The starting design is an 80-residue helical minibinder set against an excisionase family DNA binding protein from Chitinophaga.

Target sequence: MQEQLRIIQEQVNTLSNKVDLLLQQTAKTEIPAGLLSVQQAAAYLHLSVSHVYYLLATGKIKNLQRQKYSRILFSVQDLQAYLFQQNTRCKDEK

Starting design: SKRERARELIEAFLYYEEDSHYYAYKFIHFLRENTSDEELRRMIDEFREYADEAAENGGSKREIVRRMRRVQEAFYRLIN

Modelled complex:
């Protein structure tokens, strides 16, 4: 009887840990409509993921900055603004 | 201070799981803008190459931190 209780408690602990992981994973993968992750932004711009991180870190592309340490998300408008800036720079050089 | 900022960027890198690579690039950019030492800049550029591969193909977070701390220590020896 005591050994059965121990086994059941271990199973409950295992299930509880799995539920916590699934909740974290679900919250982590929810992206609001009209917003893009870094990986999706890289695909949109036809750039590598590392290149997008570099552009963001050097201030050449903007993200939705909501809070310190918040997830990095982009709007299509911010990505289009980056692309337009690249075109305008080429024309301005004339 | 510059010492505090370099430490904060490593700590931010450790805090995040998915977007941690952003803080590796912030660290690279910050150090490169705050040093003119050629040897340190070469060390930063070598780390940048590793960070690029890690961001694309997956890499050990522990190895990235080890490399960040090595560059950090060299940076600390150059600033007072």
């Amino acid at each position: 009887m005591q050994e059965q209780l121990r086994i059941i408690q271990e199973q409950v602990n295992t299930l509880s840990n799995k539920v916590d992981l699934l909740l974290q994973q679900t919250a982590k993968t929810e992206i609001p409509a009209g917003l893009l992750s870094v990986q999706q932004a890289a695909a949109y711009l036809h750039l590598s993921v590392s290149h997008v991180y570099y552009l963001l870190a050097t201030g050449k592309i903007k993200n939705l900055q909501r809070q310190k340490y918040s997830r990095i998300l982009f709007s299509v408008q911010d990505l289009q603004a980056y692309l337009f800036q690249q075109n305008t720079r080429c024309k301005d050089e004339k | 201070s510059k010492r505090e900022r370099a430490r904060e960027l490593i700590e931010a890198f450790l805090y995040y799981e998915e977007d941690s690579h952003y803080y590796a690039y912030k660290f690279i950019h910050f150090l490169r803008e705050n040093t003119s030492d050629e040897e340190l800049r070469r060390m930063i550029d070598e780390f940048r190459e590793y960070a690029d591969e890690a961001a694309e193909n997956g890499g050990s977070k522990r190895e990235i931190v080890r490399r960040m701390r090595r560059v950090q220590e060299a940076f600390y020896r150059l600033i007072n």

The binder's second helix lays H21, Y22, Y25, K26 and H29 along a target helix running from V49 to T58. Its third helix meets the same stretch through R48, D52, A55 and E56, while its Y15, Y16, E18 and D19 reach the target loop containing Y69, R71 and I72.

All structures here are computed, and the effect of each replacement is inferred from a prediction rather than measured. Each mutant is built on and compared with the parent, the best design so far.

## Positions 12 and 56

What happens when the binder takes A to S at position 12 and E to F at position 56? Binding is predicted to weaken sharply, and the mutant has no reliable placement. A12 has no stable target contact, but E56 hydrogen-bonds to the target's S48 and S50 and to the backbone of V49 and S50. Phenylalanine cannot accept those bonds, a likely cost.

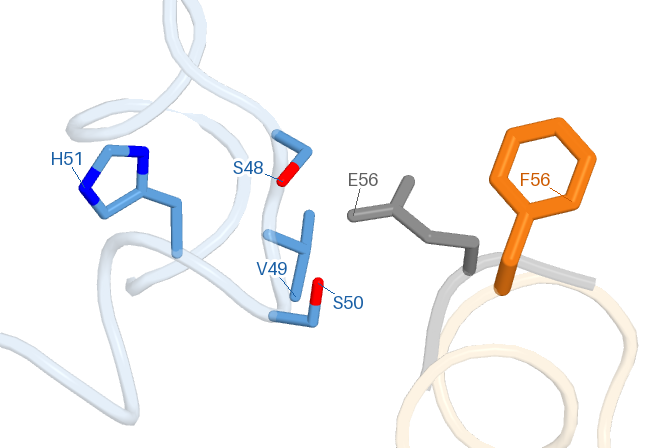
E to F at position 56 beside target S48, V49 and S50, with the old side chain gray, the new one orange and target residues blue. In every panel, a dashed line is a polar contact in that particular model; a bond that most other predictions lack is treated as absent in the text.

## Positions 12 and 45

Suppose A to S at position 12 comes with D to S at position 45 instead? This pair is predicted to strengthen binding and becomes the parent. Neither position holds a target contact before or after. The binder's E18 newly touches the target's K28, but the contacts offer no clear explanation.

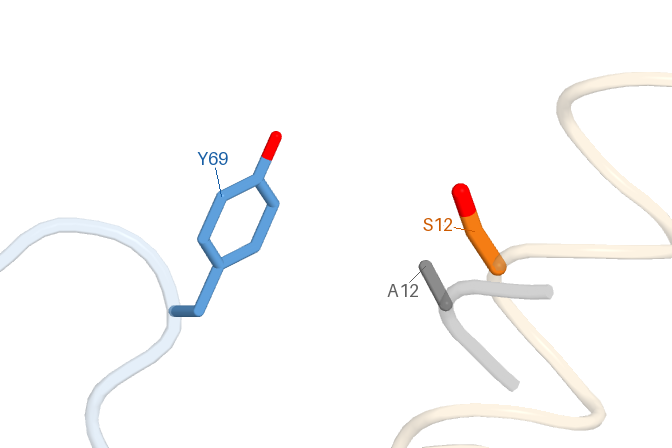
A to S at position 12, near target Y69.

## Position 23

What does Y to D at position 23 do? Predicted binding falls steeply, with no trustworthy pose. Y23 has no persistent target contact in this parent, so no lost contact accounts for it. Trading a ring for a small charged group may disturb the binder's second helix.

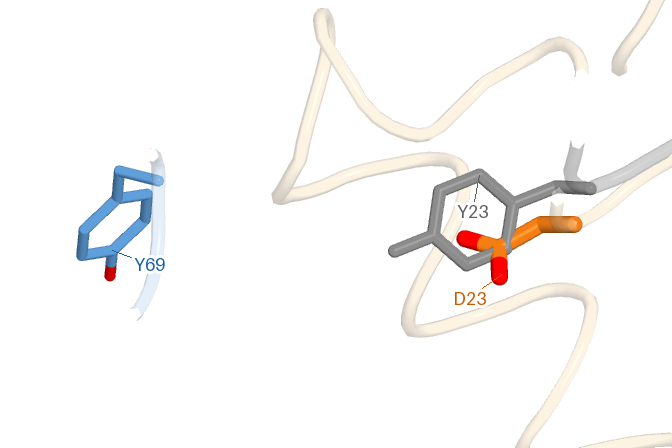
Y to D at position 23, near target Y69.

## Positions 16 and 25

How about Y to I at position 16 with Y to K at position 25? The mutant is predicted to bind far more weakly, and its position is uncertain. In the parent, Y16 rests on the target's Y69, and Y25 on its S50, Y53 and Y54. Two rings leave together, so neither replacement can be singled out.

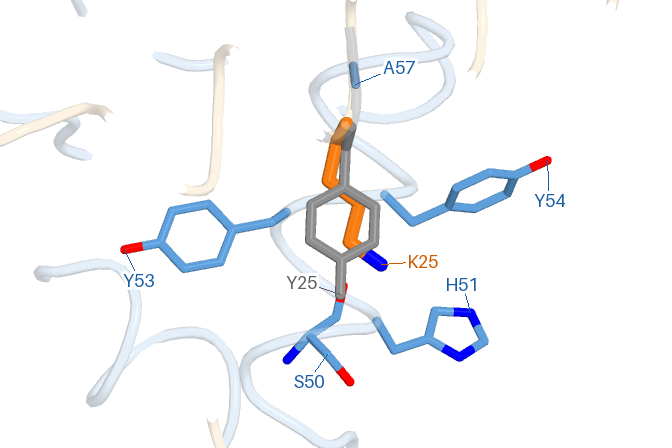
Y to K at position 25, laid onto the parent's pose, with target S50, Y53 and Y54.

## Positions 22 and 55

Can the binder take Y to H at position 22 and A to M at position 55? Together they are predicted to weaken binding greatly, leaving no dependable pose. Y22 covers the target's Y53, L56, A57 and I72, a greasy patch that may suit polar histidine poorly. Methionine could also crowd the target's S50, where A55 sits.

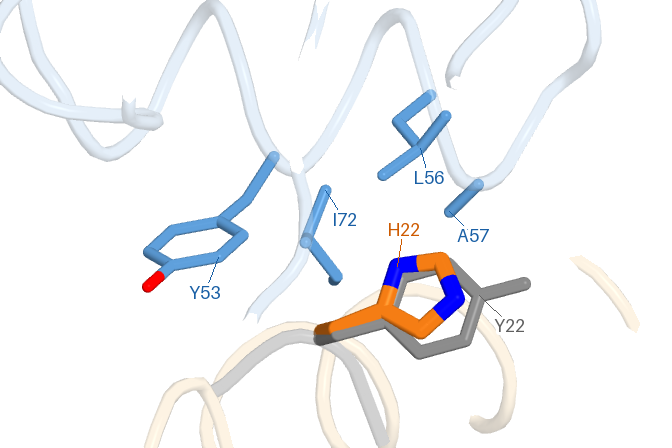
Y to H at position 22, with target Y53, L56, A57 and I72.

## Positions 29 and 48

What follows from H to R at position 29 and R to M at position 48? A large loss of binding is predicted, with no convincing arrangement of the complex. The parent's H29 touches the target's T58, and its R48 lies on Y54. Both replacements alter shape and charge, and their effects cannot be separated.

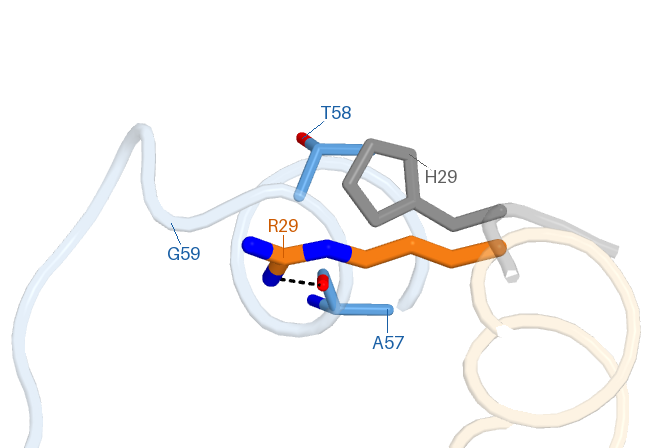
H to R at position 29, with target A57, T58 and G59.

## Positions 26 and 52

And K to M at position 26 with D to Y at position 52? Modelled binding is much weaker, and no pose is secure. K26 leans on the target's A57, and D52 on its S50. A bulky ring may not fit beside that serine, though the lost charges could also matter.

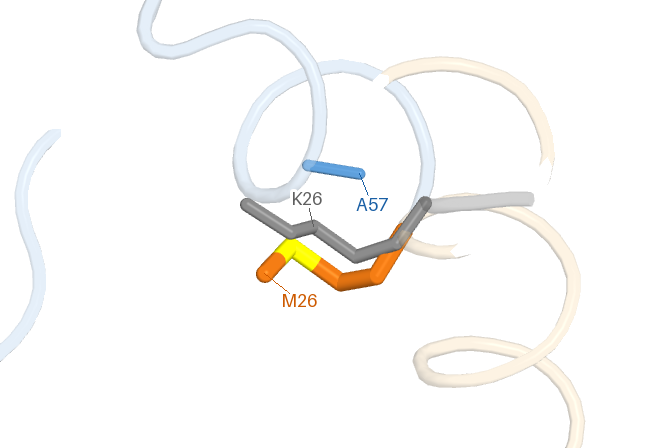
K to M at position 26, beside target A57.

## Positions 48 and 56

What comes of R to H at position 48 and E to D at position 56? Binding is predicted to strengthen, and both replacements carry forward. H48 keeps the contact with the target's Y54. D56 gives up the target's S48 but still hydrogen-bonds to S50 and the backbone of V49 and S50, while the binder's E18 leaves K28. A short acid plausibly suits the free backbone NH groups at the start of a helix, though histidine may share the credit.

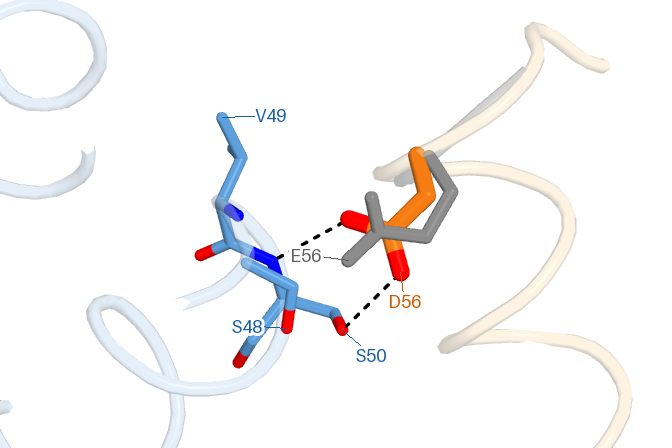
E to D at position 56, the old binder laid onto the new pose, with target S48, V49 and S50.

## Positions 15 and 22

Where do Y to R at position 15 and Y to P at position 22 lead? They are predicted to weaken binding. Position 15 has no steady contact in either design. P22 keeps the target's Y53 and I72 but loses L56 and A57, and the binder's Y25 leaves S50 as its A55 gains Y53. Proline covers less surface and may strain the helix.

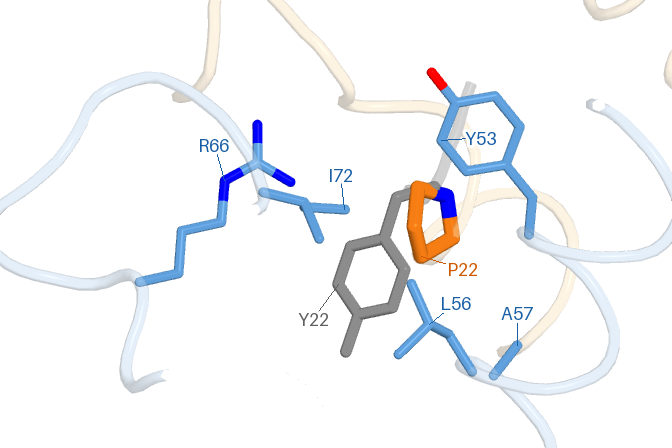
Y to P at position 22, with target Y53, L56, A57 and I72.

## Positions 17 and 25

Do E to R at position 17 and Y to Q at position 25 make a difference? Predicted binding is essentially unchanged, so the parent stays. Position 17 remains clear of the target. Q25 loses the target's S50 but still lies on Y53 and Y54, suggesting that a ring is optional here.

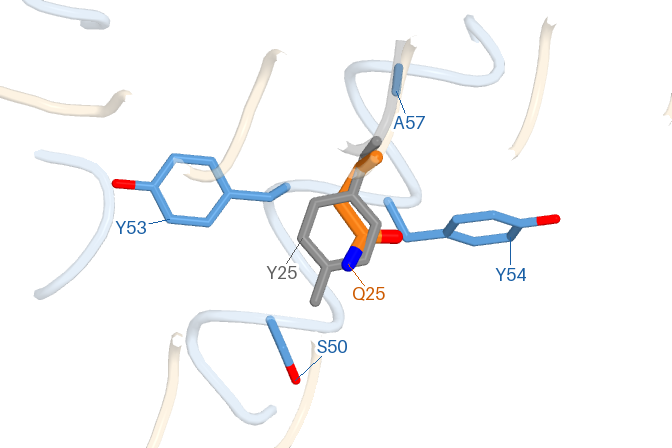
Y to Q at position 25, with target S50, Y53 and Y54.

## Position 17

What about E to L at position 17 alone? This is predicted to weaken binding severely. The pose shifts, and L17 grazes the target's L22, where E17 had no lasting partner. Since arginine seems tolerated, this loop position may need a polar side chain of either charge.

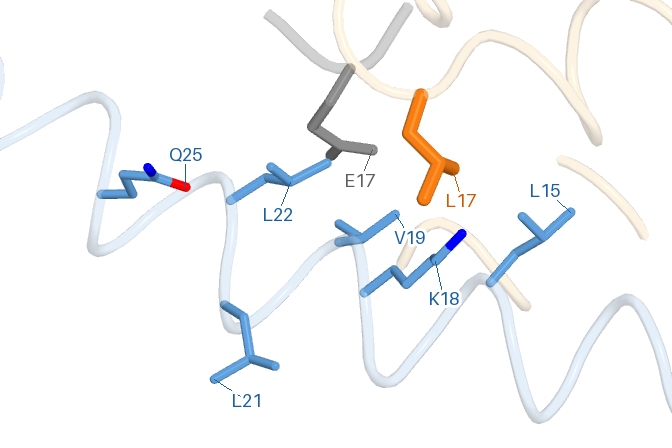
E to L at position 17, with target V19, L21 and L22.

## Positions 19 and 48

How does the binder fare with D to Y at position 19 and H to Q at position 48? The prediction is weaker binding. D19 hydrogen-bonds to the target's Y53 and the backbone of I72, whereas Y19 bonds to Q65 and the backbone of S70. Q48 only brushes the target's Y54. The binder's Y16 gains a bond to Y69, but its Y22 loses I72 and its Y25 loses S50. The new bonds apparently do not repay these losses.

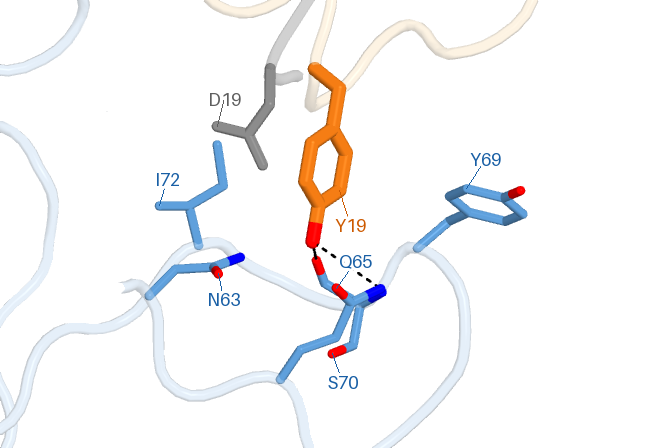
D to Y at position 19, the old binder laid onto the new pose, with target Q65, S70 and I72.

## Position 22

What is the effect of Y to I at position 22? Computed binding holds about level, and the parent is retained. I22 reaches the target's Y53, L56, A57 and I72, just as tyrosine does, and the binder's A55 adds Y53. Covering this patch seems to matter more than being aromatic.

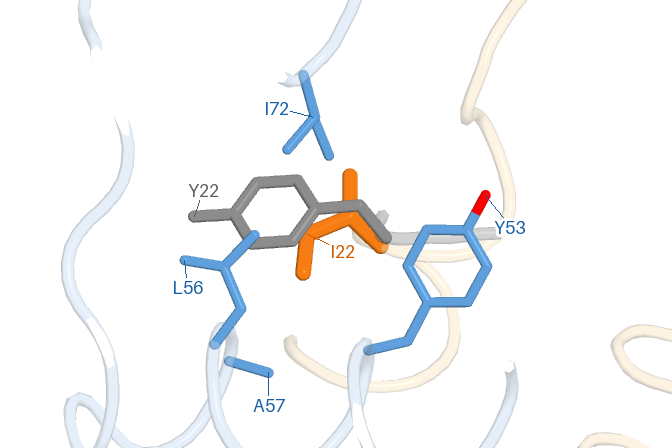
Y to I at position 22, with target Y53, L56, A57 and I72.

## Position 18

What if the binder takes E to Y at position 18? Stronger binding is predicted, making this mutant the parent. The salt bridge to the target's R71 goes, but Y18 still lies against that arginine, perhaps helped by a ring's attraction to positive charge. The binder's S12 now touches and hydrogen-bonds to the target's Y69, and its Y16 bonds to the backbone of S70. The gain may come from better seating along this loop.

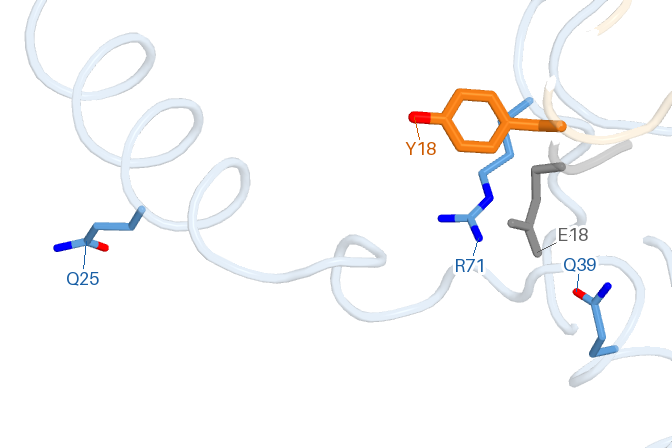
E to Y at position 18, with target Q25, Q39 and R71.

## Positions 48 and 55

What do H to F at position 48 and A to L at position 55 bring? Binding is expected to weaken drastically. F48 stays on the target's Y54, but L55 hardly meets S50, which alanine rests against. The binder's S12 and Y23 lose the target's Y69, although Y16 gains a bond to its backbone. Extra bulk may tilt the binder.

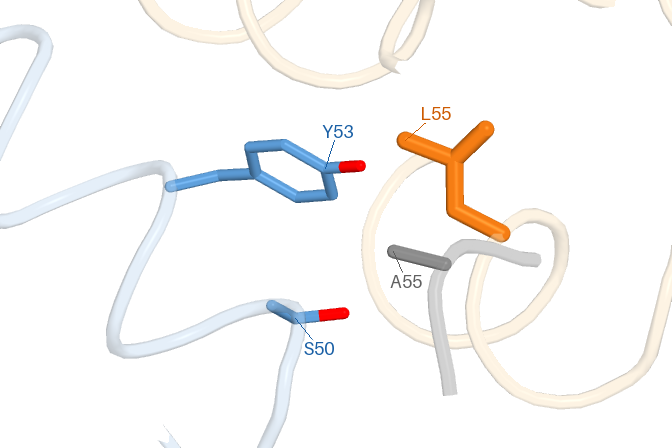
A to L at position 55, with target S50 and Y53.

## Positions 16 and 55

How do Y to L at position 16 and A to S at position 55 compare? Predicted binding weakens. S55 keeps the contact with the target's S50. L16 still touches the target's Y69 but loses S70 and the hydrogen bond to its backbone, which is the likelier cause.

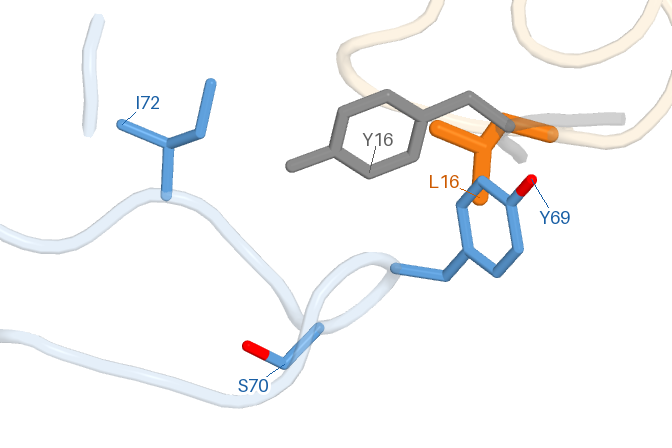
Y to L at position 16, with target Y69, S70 and I72.

## Position 15

What does Y to R at position 15 do by itself? It leaves predicted binding much the same and is not kept. In this parent Y15 touches the target's Y69, and R15 does too, while the binder's Y16 adds I72. This hints that proline causes the loss when the two are paired.

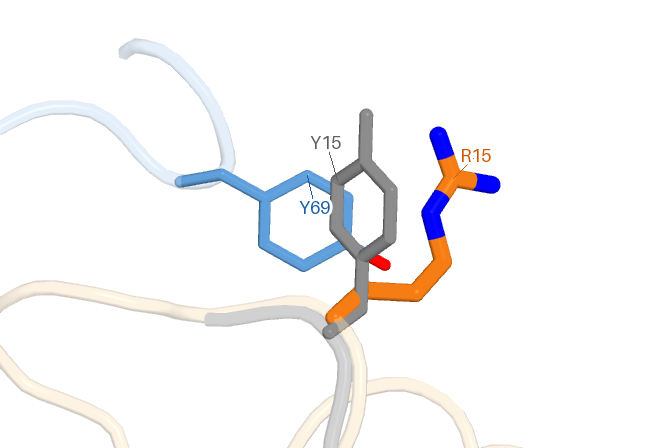
Y to R at position 15, beside target Y69.

## Position 22 with methionine

How does Y to M at position 22 turn out? It is predicted to weaken binding. M22 keeps the target's Y53, L56 and I72 but misses A57. The binder's A55 gains Y53, yet its S12 loses Y69 and its Y16 loses the bond to S70. A flexible chain may brace the interface less well than tyrosine or isoleucine.

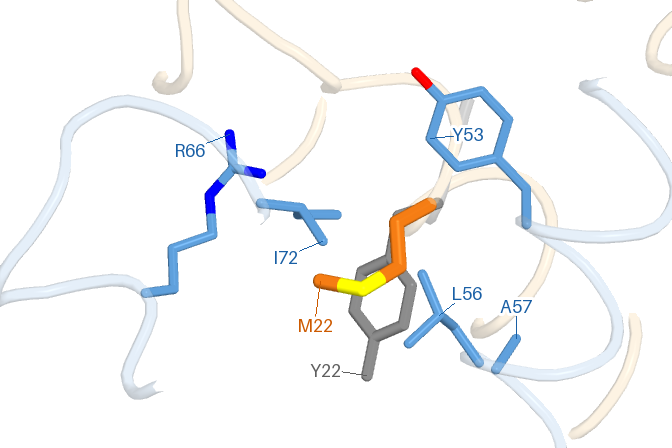
Y to M at position 22, with target Y53, L56, A57 and I72.

## What the target wants

The best design has serine at positions 12 and 45, tyrosine at 18, histidine at 48 and aspartate at 56. Its modelled interface is confident, and it is predicted to bind far more strongly than the start.

Final design: SKRERARELIESFLYYEYDSHYYAYKFIHFLRENTSDEELRRMISEFHEYADEAADNGGSKREIVRRMRRVQEAFYRLIN

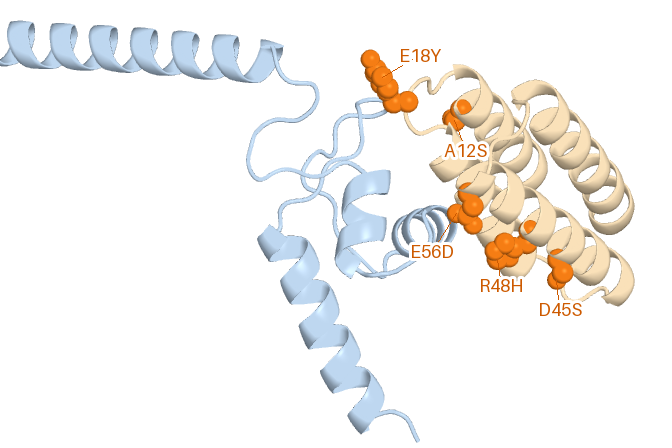
The final complex, with the target pale blue, the binder pale orange and side chains that differ from the start as orange spheres.

Along the target's helix, the predictions favor tyrosine or isoleucine at binder position 22, covering Y53, L56, A57 and I72. They favor aspartate at 56, bonding to V49 and S50, together with histidine at 48 against Y54, and a small alanine at 55. Position 25 appears to accept tyrosine or glutamine.

At the target's loop, they favor the binder's Y18 on R71, D19 bonding to Y53 and I72, and S12 and Y16 engaging Y69 and S70. Position 15 takes tyrosine or arginine.

On their own, leucine at 17, methionine at 22 and aspartate at 23 are disfavored. Proline or histidine at 22 and bulky side chains at 52, 55 or 56 also look best avoided, though that evidence comes only from paired replacements.